Side-chain replacements in a nanobody against a HicA toxin

An arginine on one of the target's helices stood out in the modelled binding site, lying against a tyrosine of the binder and hydrogen bonding to backbone near both ends of the binder's chain. The target was a bacterial addiction module toxin of the HicA family, and the binder was a nanobody of 122 residues. Nothing was measured: all structures and binding effects were computational predictions.

Target sequence: MKSVSGKEFAKILERHGWTLLRVQGSHHIYGKTGSDVRLSVPIHGNQALKKGLLRHLMKMAGISKSGR

Starting nanobody: ELQLVESGGGLVQAGGSLTVSCAASGFTSSLSAMGWSRQAPGKERELVAGIRSNGRTNYADTVKGRFTISRDNAKNTLYLQMNSLKPEDTAMYYCARLFLLDDDDTPYILYWGQGTQVTVSG

Numbering ran sequentially along each chain, without an antibody scheme. Most of the starting interface came from the nanobody's third binding loop, CDR3. Each step made one replacement in the best design so far, called the parent, and was compared with it.

The first step put leucine in place of Pro107, a CDR3 residue whose backbone hydrogen bonded to the target's Ser66. With leucine introduced, predicted binding was far looser. The variant could not be placed reliably on the target. Proline's ring restricts the backbone, so it may have held the loop in shape for those bonds.

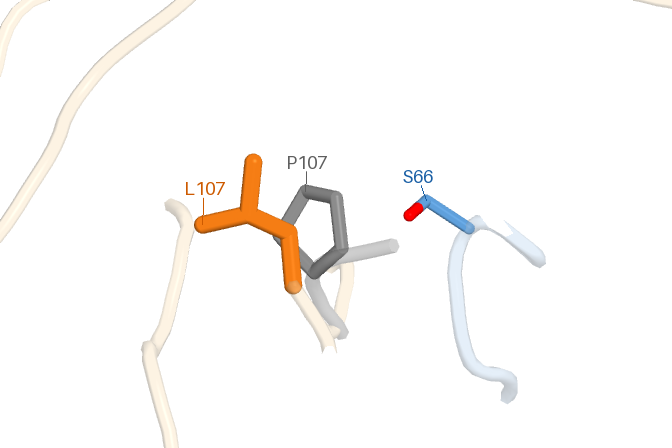
Leucine in place of Pro107 beside the target's Ser66, with the old side chain gray, the new one orange and the target blue. Throughout, dashed lines are the polar contacts of just the one model drawn; a bond that most other predictions lack is treated as absent in the text.

The second step put asparagine in place of Tyr111, whose ring lay against the target's Ile12 and Arg15 at the end of CDR3. In this variant, computed recognition of the target was far poorer than in the parent. No dependable complex emerged, but a small polar amide probably could not cover the helix as the ring had.

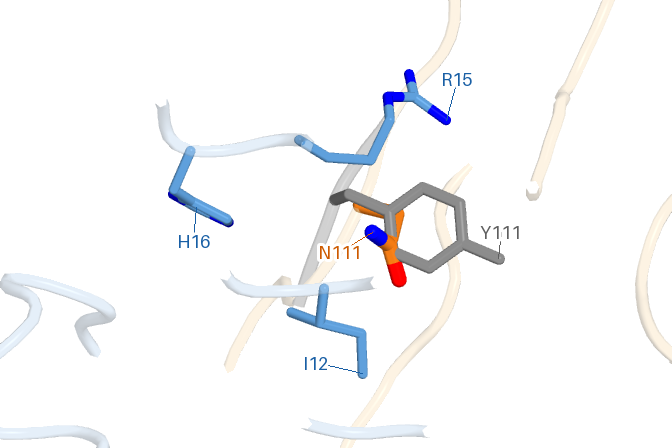
Asparagine in place of Tyr111, laid onto the parent's pose, with the target's Ile12, Arg15 and His16.

The third step put aspartate in place of Thr106, which rested against the target's Lys65 from CDR3. For this variant, binding was expected to be stronger than the parent's, and it became the new parent. Aspartate kept the contact, while the binder's Leu31 gained a backbone hydrogen bond with the target's Met1. No salt bridge appeared at position 106, though a negative charge near lysine plausibly helped.

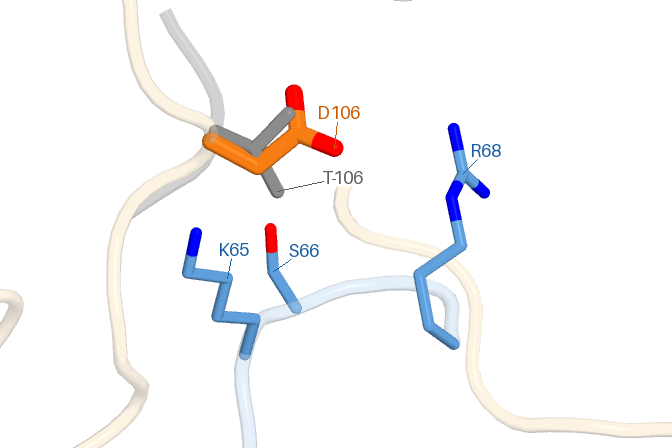
Aspartate in place of Thr106, with the target's Lys65, Ser66 and Arg68.

The fourth step put serine in place of Arg97, which formed a salt bridge from the base of CDR3 to the target's Glu8. As for this replacement, the binder ended up binding worse in the prediction. Serine only grazed the target's Met1. The binder's Ser32 gained hydrogen bonds to the backbone of the target's Met1 and Lys2, while its Leu31 and Phe99 lost contacts nearby. The new bonds apparently did not repay the missing charge pair.

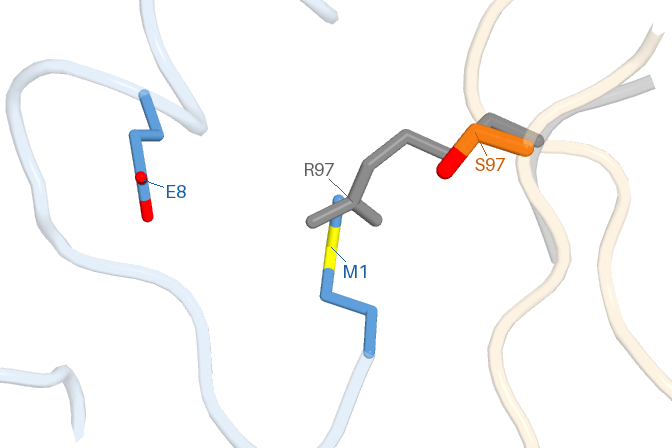
Serine in place of Arg97, with the target's Met1 and Glu8.

The fifth step put glycine in place of Leu110, a CDR3 residue that leaned on the target's Ile12 and hydrogen bonded through its backbone to the target's His16. Swapping in glycine gave a far weaker predicted binder. Its placement was uncertain. Glycine removes the nonpolar side chain and frees the backbone, and either effect could have mattered.

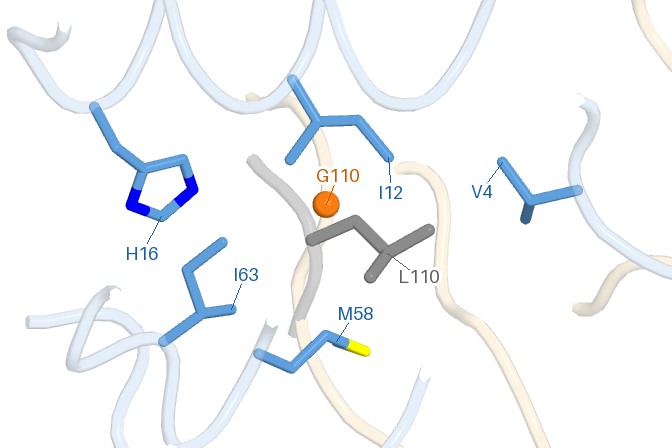
Glycine in place of Leu110, with the target's Val4, Ile12, His16, Met58 and Ile63.

The sixth step put glutamate in place of Tyr111, which in this parent touched the target's Ile12. Introducing glutamate led to looser modelled binding. The new side chain lay along the target's Arg15 and formed a salt bridge with it, but left Ile12, and the binder's Leu2 lost the target's Lys11. Taken with the asparagine result, this suggested that covering nonpolar surface mattered here, and that a charge pair compensated only partly.

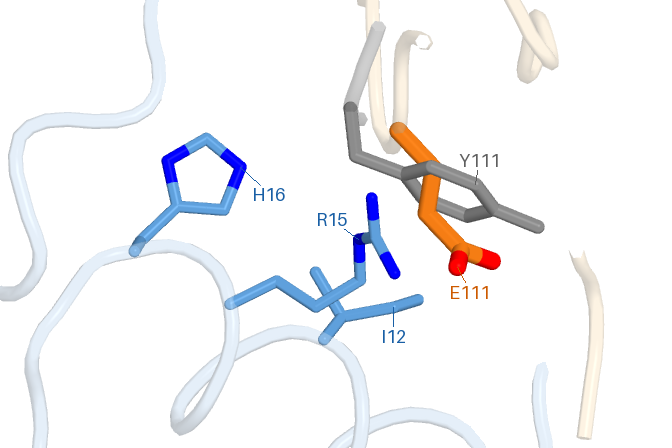
Glutamate in place of Tyr111, with the target's Ile12, Arg15 and His16.

The seventh step again put leucine in place of Pro107, now next to Asp106 and still hydrogen bonded to the target's Ser66. Predicted recognition in this variant was far poorer than in the parent. Again no trustworthy arrangement was found, consistent with a need for proline's shape whichever neighbour preceded it.

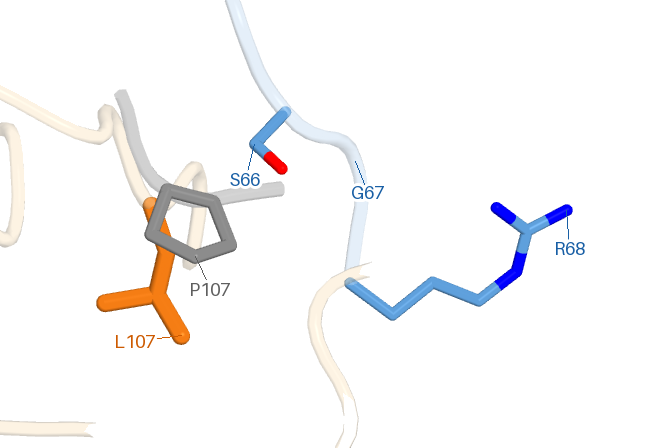
Leucine in place of Pro107, with the target's Ser66, Gly67 and Arg68.

The eighth step put tryptophan in place of Asp106, which lay against the target's Lys65. For the tryptophan variant, expected binding was weaker than the parent's. The complex was too uncertain for its contacts to be read, leaving lost charge and added bulk as possible causes.

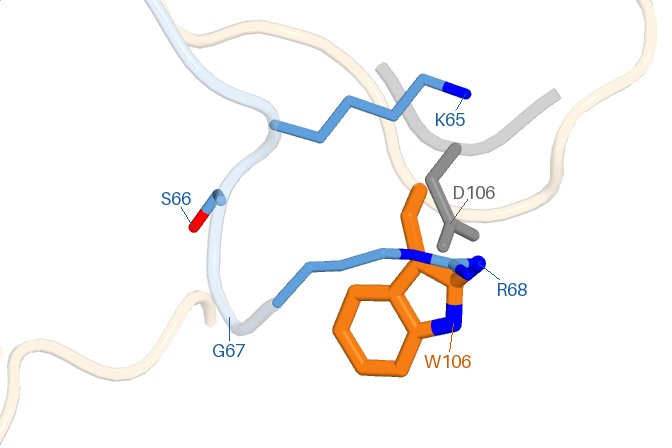
Tryptophan in place of Asp106, with the target's Lys65, Ser66, Gly67 and Arg68.

The ninth step put valine in place of Leu101, a CDR3 residue that touched the target's Lys51 and Arg55 and made a backbone hydrogen bond to that lysine. With valine, the binder was predicted to end up binding worse. Valine kept the lysine contacts but lost the arginine, probably for lack of reach. The binder's Leu31 also lost its bond to the target's Met1, and its Phe99 left the target's Ser3 and Val4.

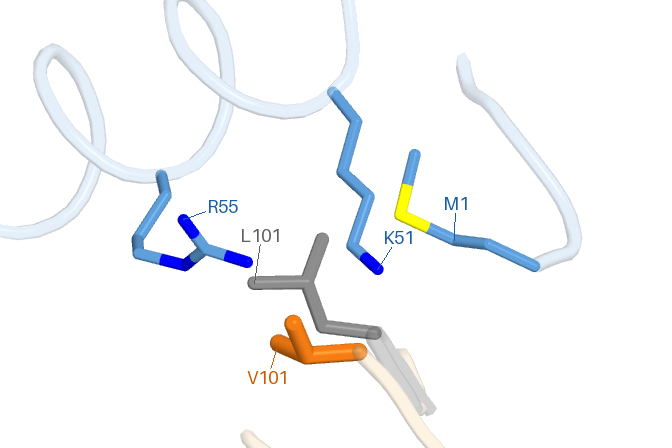
Valine in place of Leu101, with the target's Met1, Lys51 and Arg55.

The tenth step put isoleucine in place of Leu110, the partner of the target's Ile12 and His16. This swap made the nanobody a weaker binder in the computation. No reliable binding geometry resulted. Since the two side chains are nonpolar isomers, the position seemed sensitive to where the chain branched.

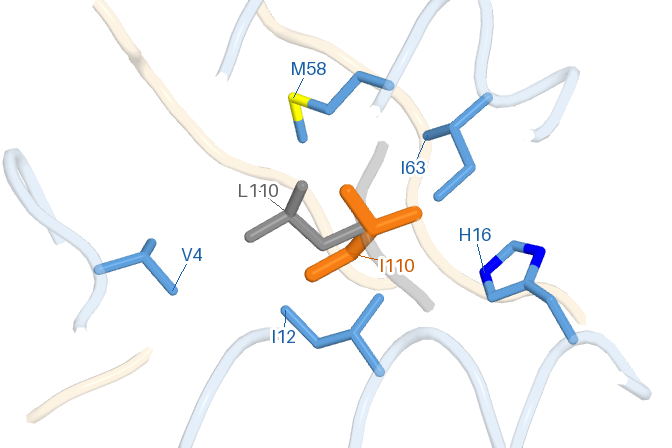
Isoleucine in place of Leu110, with the target's Val4, Ile12, His16, Met58 and Ile63.

The eleventh step put aspartate in place of Leu101, which spanned the target's Lys51 and Arg55. When aspartate was introduced, predicted binding held about steady, and the parent was retained. Asp101 formed a salt bridge with that arginine, but the binder's Asp102 lost its own bridge to it. Leucine's contacts also went, along with some made by the binder's Leu31 and Phe99. Added negative charge near a basic patch may have offset these losses.

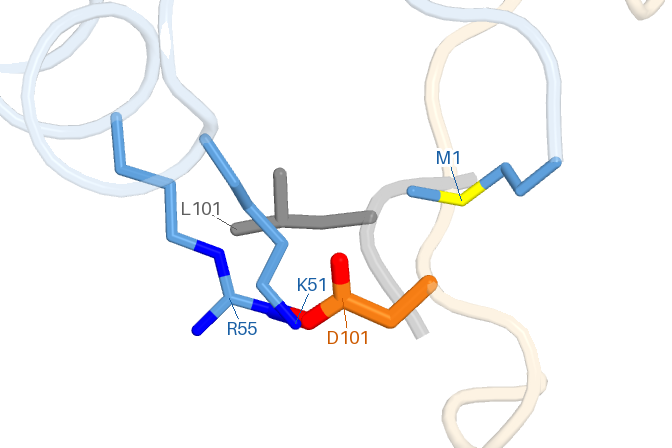
Aspartate in place of Leu101, with the target's Met1, Lys51 and Arg55.

The twelfth step put isoleucine in place of Leu101, against the same target lysine and arginine. In the isoleucine variant, modelled recognition was poorer than in the parent. Isoleucine touched the target's Arg55 but lost Lys51, and the binder's Leu31 and Phe99 gave up contacts at the target's amino terminus. Isoleucine and valine both branch next to the backbone, unlike leucine and aspartate, so early branching may have suited this position badly.

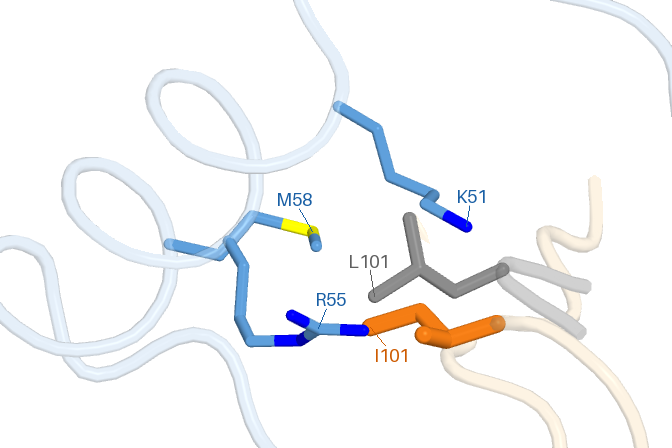
Isoleucine in place of Leu101, with the target's Lys51, Arg55 and Met58.

The thirteenth step put threonine in place of Ile109, a CDR3 residue that paired backbone to backbone with the target's Ser64 and rested on its Ser66. For this variant, binding was expected to be weaker than the parent's. Threonine merely brushed those serines and the target's Ile63, while the binder's Leu47 and Pro107 lost contacts with the target's Ser66. The larger, nonpolar isoleucine probably helped keep the two chains aligned.

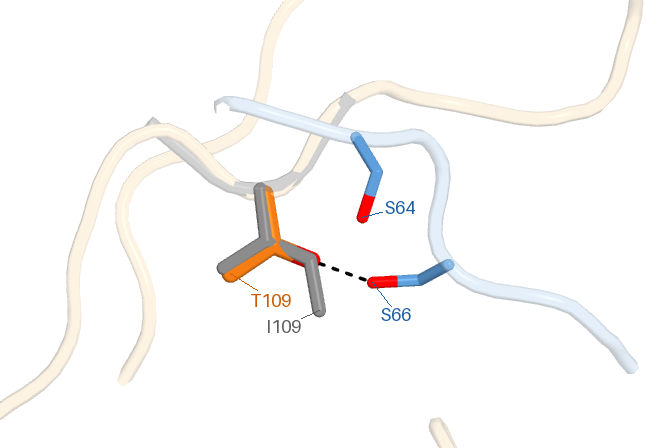
Threonine in place of Ile109, with the target's Ser64 and Ser66.

The fourteenth step put aspartate in place of Leu110, which contacted the target's Ile12 and His16. As for aspartate here, the binder ended up binding far worse in the prediction. Its position on the target was unresolved. Burying a charge among nonpolar residues is costly, and together with glycine and isoleucine, this pointed to a need for both leucine's oiliness and its shape.

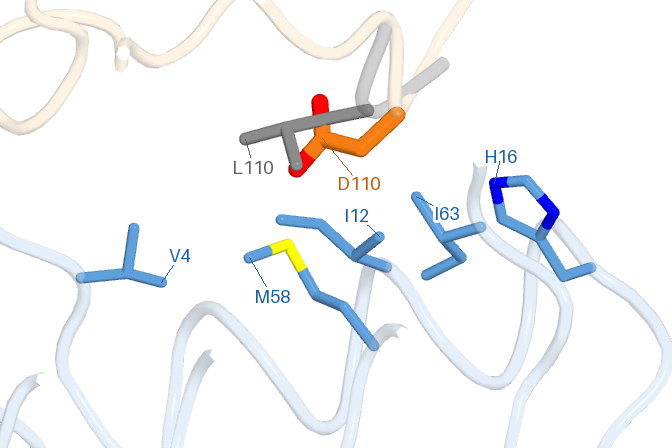
Aspartate in place of Leu110, laid onto the parent's pose, with the target's Val4, Ile12, His16, Met58 and Ile63.

The fifteenth step put aspartate in place of Leu31, a residue in the first binding loop, CDR1, that touched the target's Met1 and shared a backbone hydrogen bond with it. Swapping in aspartate gave a far stronger predicted binder, which became the parent and retained Asp106. The backbone bond stayed, although the packing went. The binder's Phe99 reached the target's Met1 and its Asp106 gained a hydrogen bond to the target's Ser66, while its Leu110 lost contact with the target's Ile12. An acid may have suited the target's positively charged amino-terminal region, but the contacts alone did not explain so large a gain.

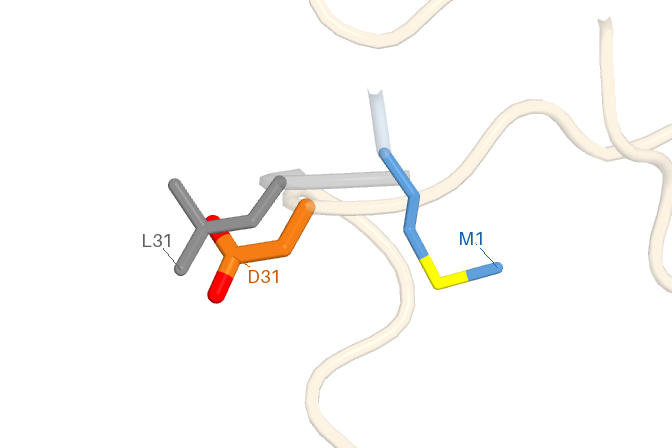
Aspartate in place of Leu31, with the target's Met1.

The sixteenth step put tyrosine in place of Leu100, a CDR3 residue with no consistent contact to the target. Introducing tyrosine brought tighter computed binding, and this variant became the parent, carrying Asp31 and Asp106 forward. Tyrosine made no lasting contact either, so the interface offered no explanation. An effect on the loop's own conformation was one possibility.

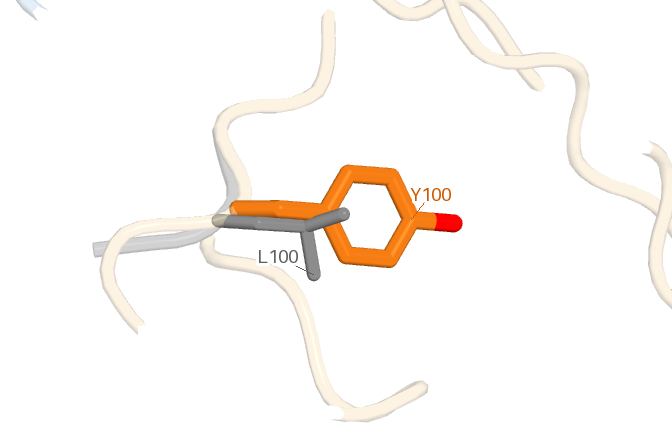
Tyrosine in place of Leu100, with no target residue near enough to be drawn.

The seventeenth step again put tryptophan in place of Asp106, which now both touched the target's Lys65 and hydrogen bonded to its Ser66. In this variant, predicted recognition was far poorer than in the parent. The ring lay along the target's Ser66, Gly67 and Arg68 instead. The binder's Ile109 lost its backbone bond with the target's Ser64, and the binder's Leu2 and Phe99 also lost contacts. A small acid apparently fitted where a bulky ring disturbed the backbone pairing.

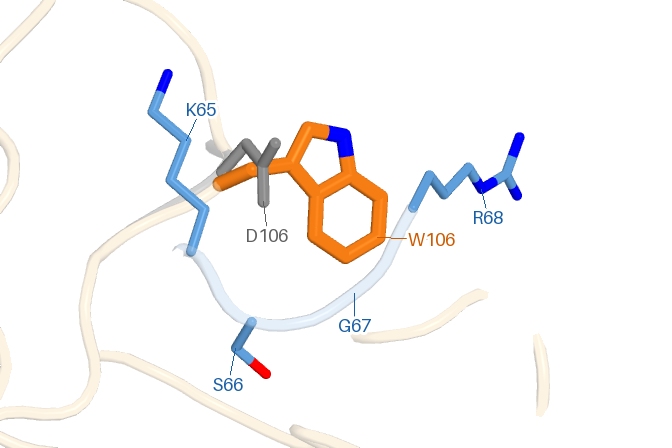
Tryptophan in place of Asp106, with the target's Lys65, Ser66, Gly67 and Arg68.

The eighteenth step put glutamate in place of Ser32, a CDR1 residue in glancing contact with the target's Met1. For the glutamate variant, expected binding was weaker than the parent's. Glutamate found no stable partner, and the contacts left the cause unclear. Negative charge evidently did not help everywhere in this loop.

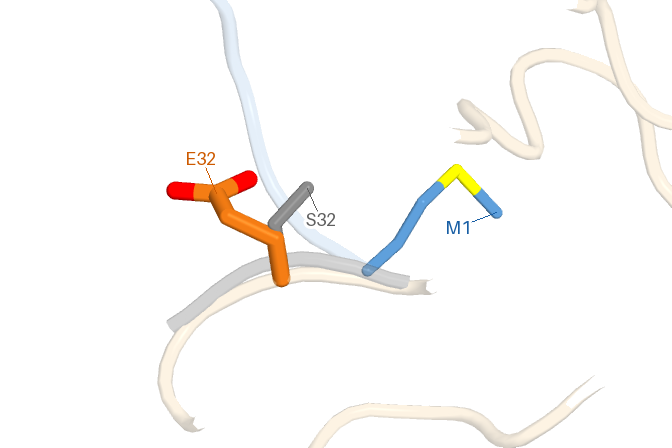
Glutamate in place of Ser32, with the target's Met1.

The nineteenth step put alanine in place of Asp102, which formed salt bridges from CDR3 to the target's Arg55 and Lys65. With alanine, the binder was predicted to end up binding far worse. Alanine made no sustained contact. The binder's Leu101 lost its packing against the target's Lys51, and its Phe99 traded the target's Lys2 for Met58. The aspartate had probably anchored the loop between the two positive side chains.

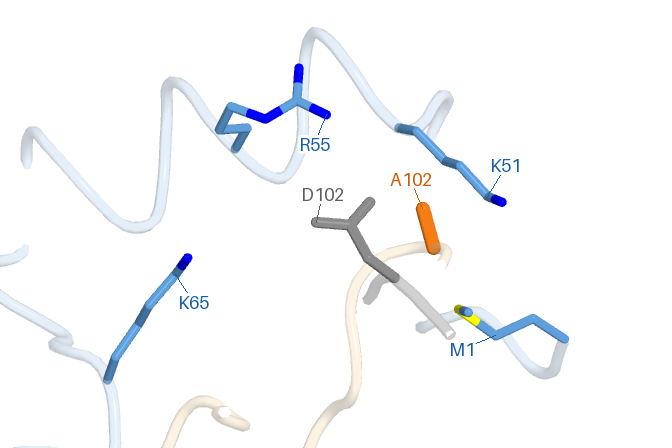
Alanine in place of Asp102, with the target's Met1, Lys51, Arg55 and Lys65.

The best design overall carried aspartate in place of Leu31, tyrosine in place of Leu100 and aspartate in place of Thr106. Its predicted binding was far better than that of the starting nanobody, and its interface was modelled with confidence.

Final nanobody: ELQLVESGGGLVQAGGSLTVSCAASGFTSSDSAMGWSRQAPGKERELVAGIRSNGRTNYADTVKGRFTISRDNAKNTLYLQMNSLKPEDTAMYYCARLFYLDDDDDPYILYWGQGTQVTVSG

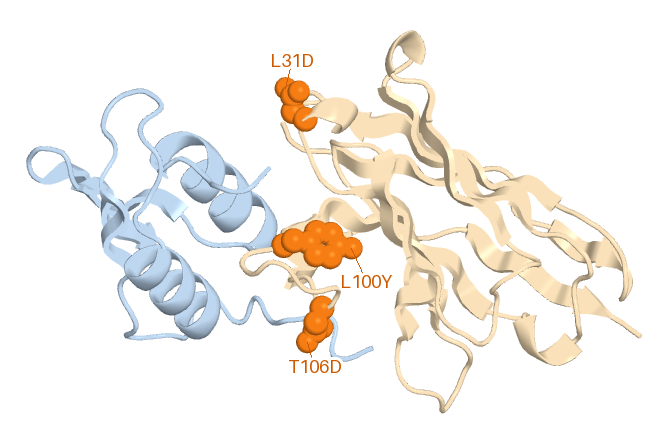
The whole final complex, with the target pale blue, the binder pale orange and the side chains that differ from the start as orange spheres.

The predictions favored a binder that met this target's basic residues with well-placed small acids. The binder's Asp102 bridged the target's Arg55 and Lys65, with the binder's Asp104 and Asp106 also beside that lysine, and aspartate was favored at binder position 31. In the opposite sense, the binder's Arg97 matched the target's Glu8.

They also favored closely fitted nonpolar side chains in the binder: Leu110 and Tyr111 over the target's Ile12, and Pro107 and Ile109 pairing their backbones with the target's Ser66 and Ser64. Binder position 101 accepted leucine or aspartate, and position 100 did better with tyrosine for no visible reason. The binder's aromatic Phe99 and Tyr108 made broad contacts, though neither was varied.

The changes to avoid, by these predictions, were removing the charge at binder position 97 or 102, giving up Pro107 or Leu110, and placing smaller polar residues at 109 or 111, early-branching ones at 101, a bulky ring at 106 or glutamate at 32.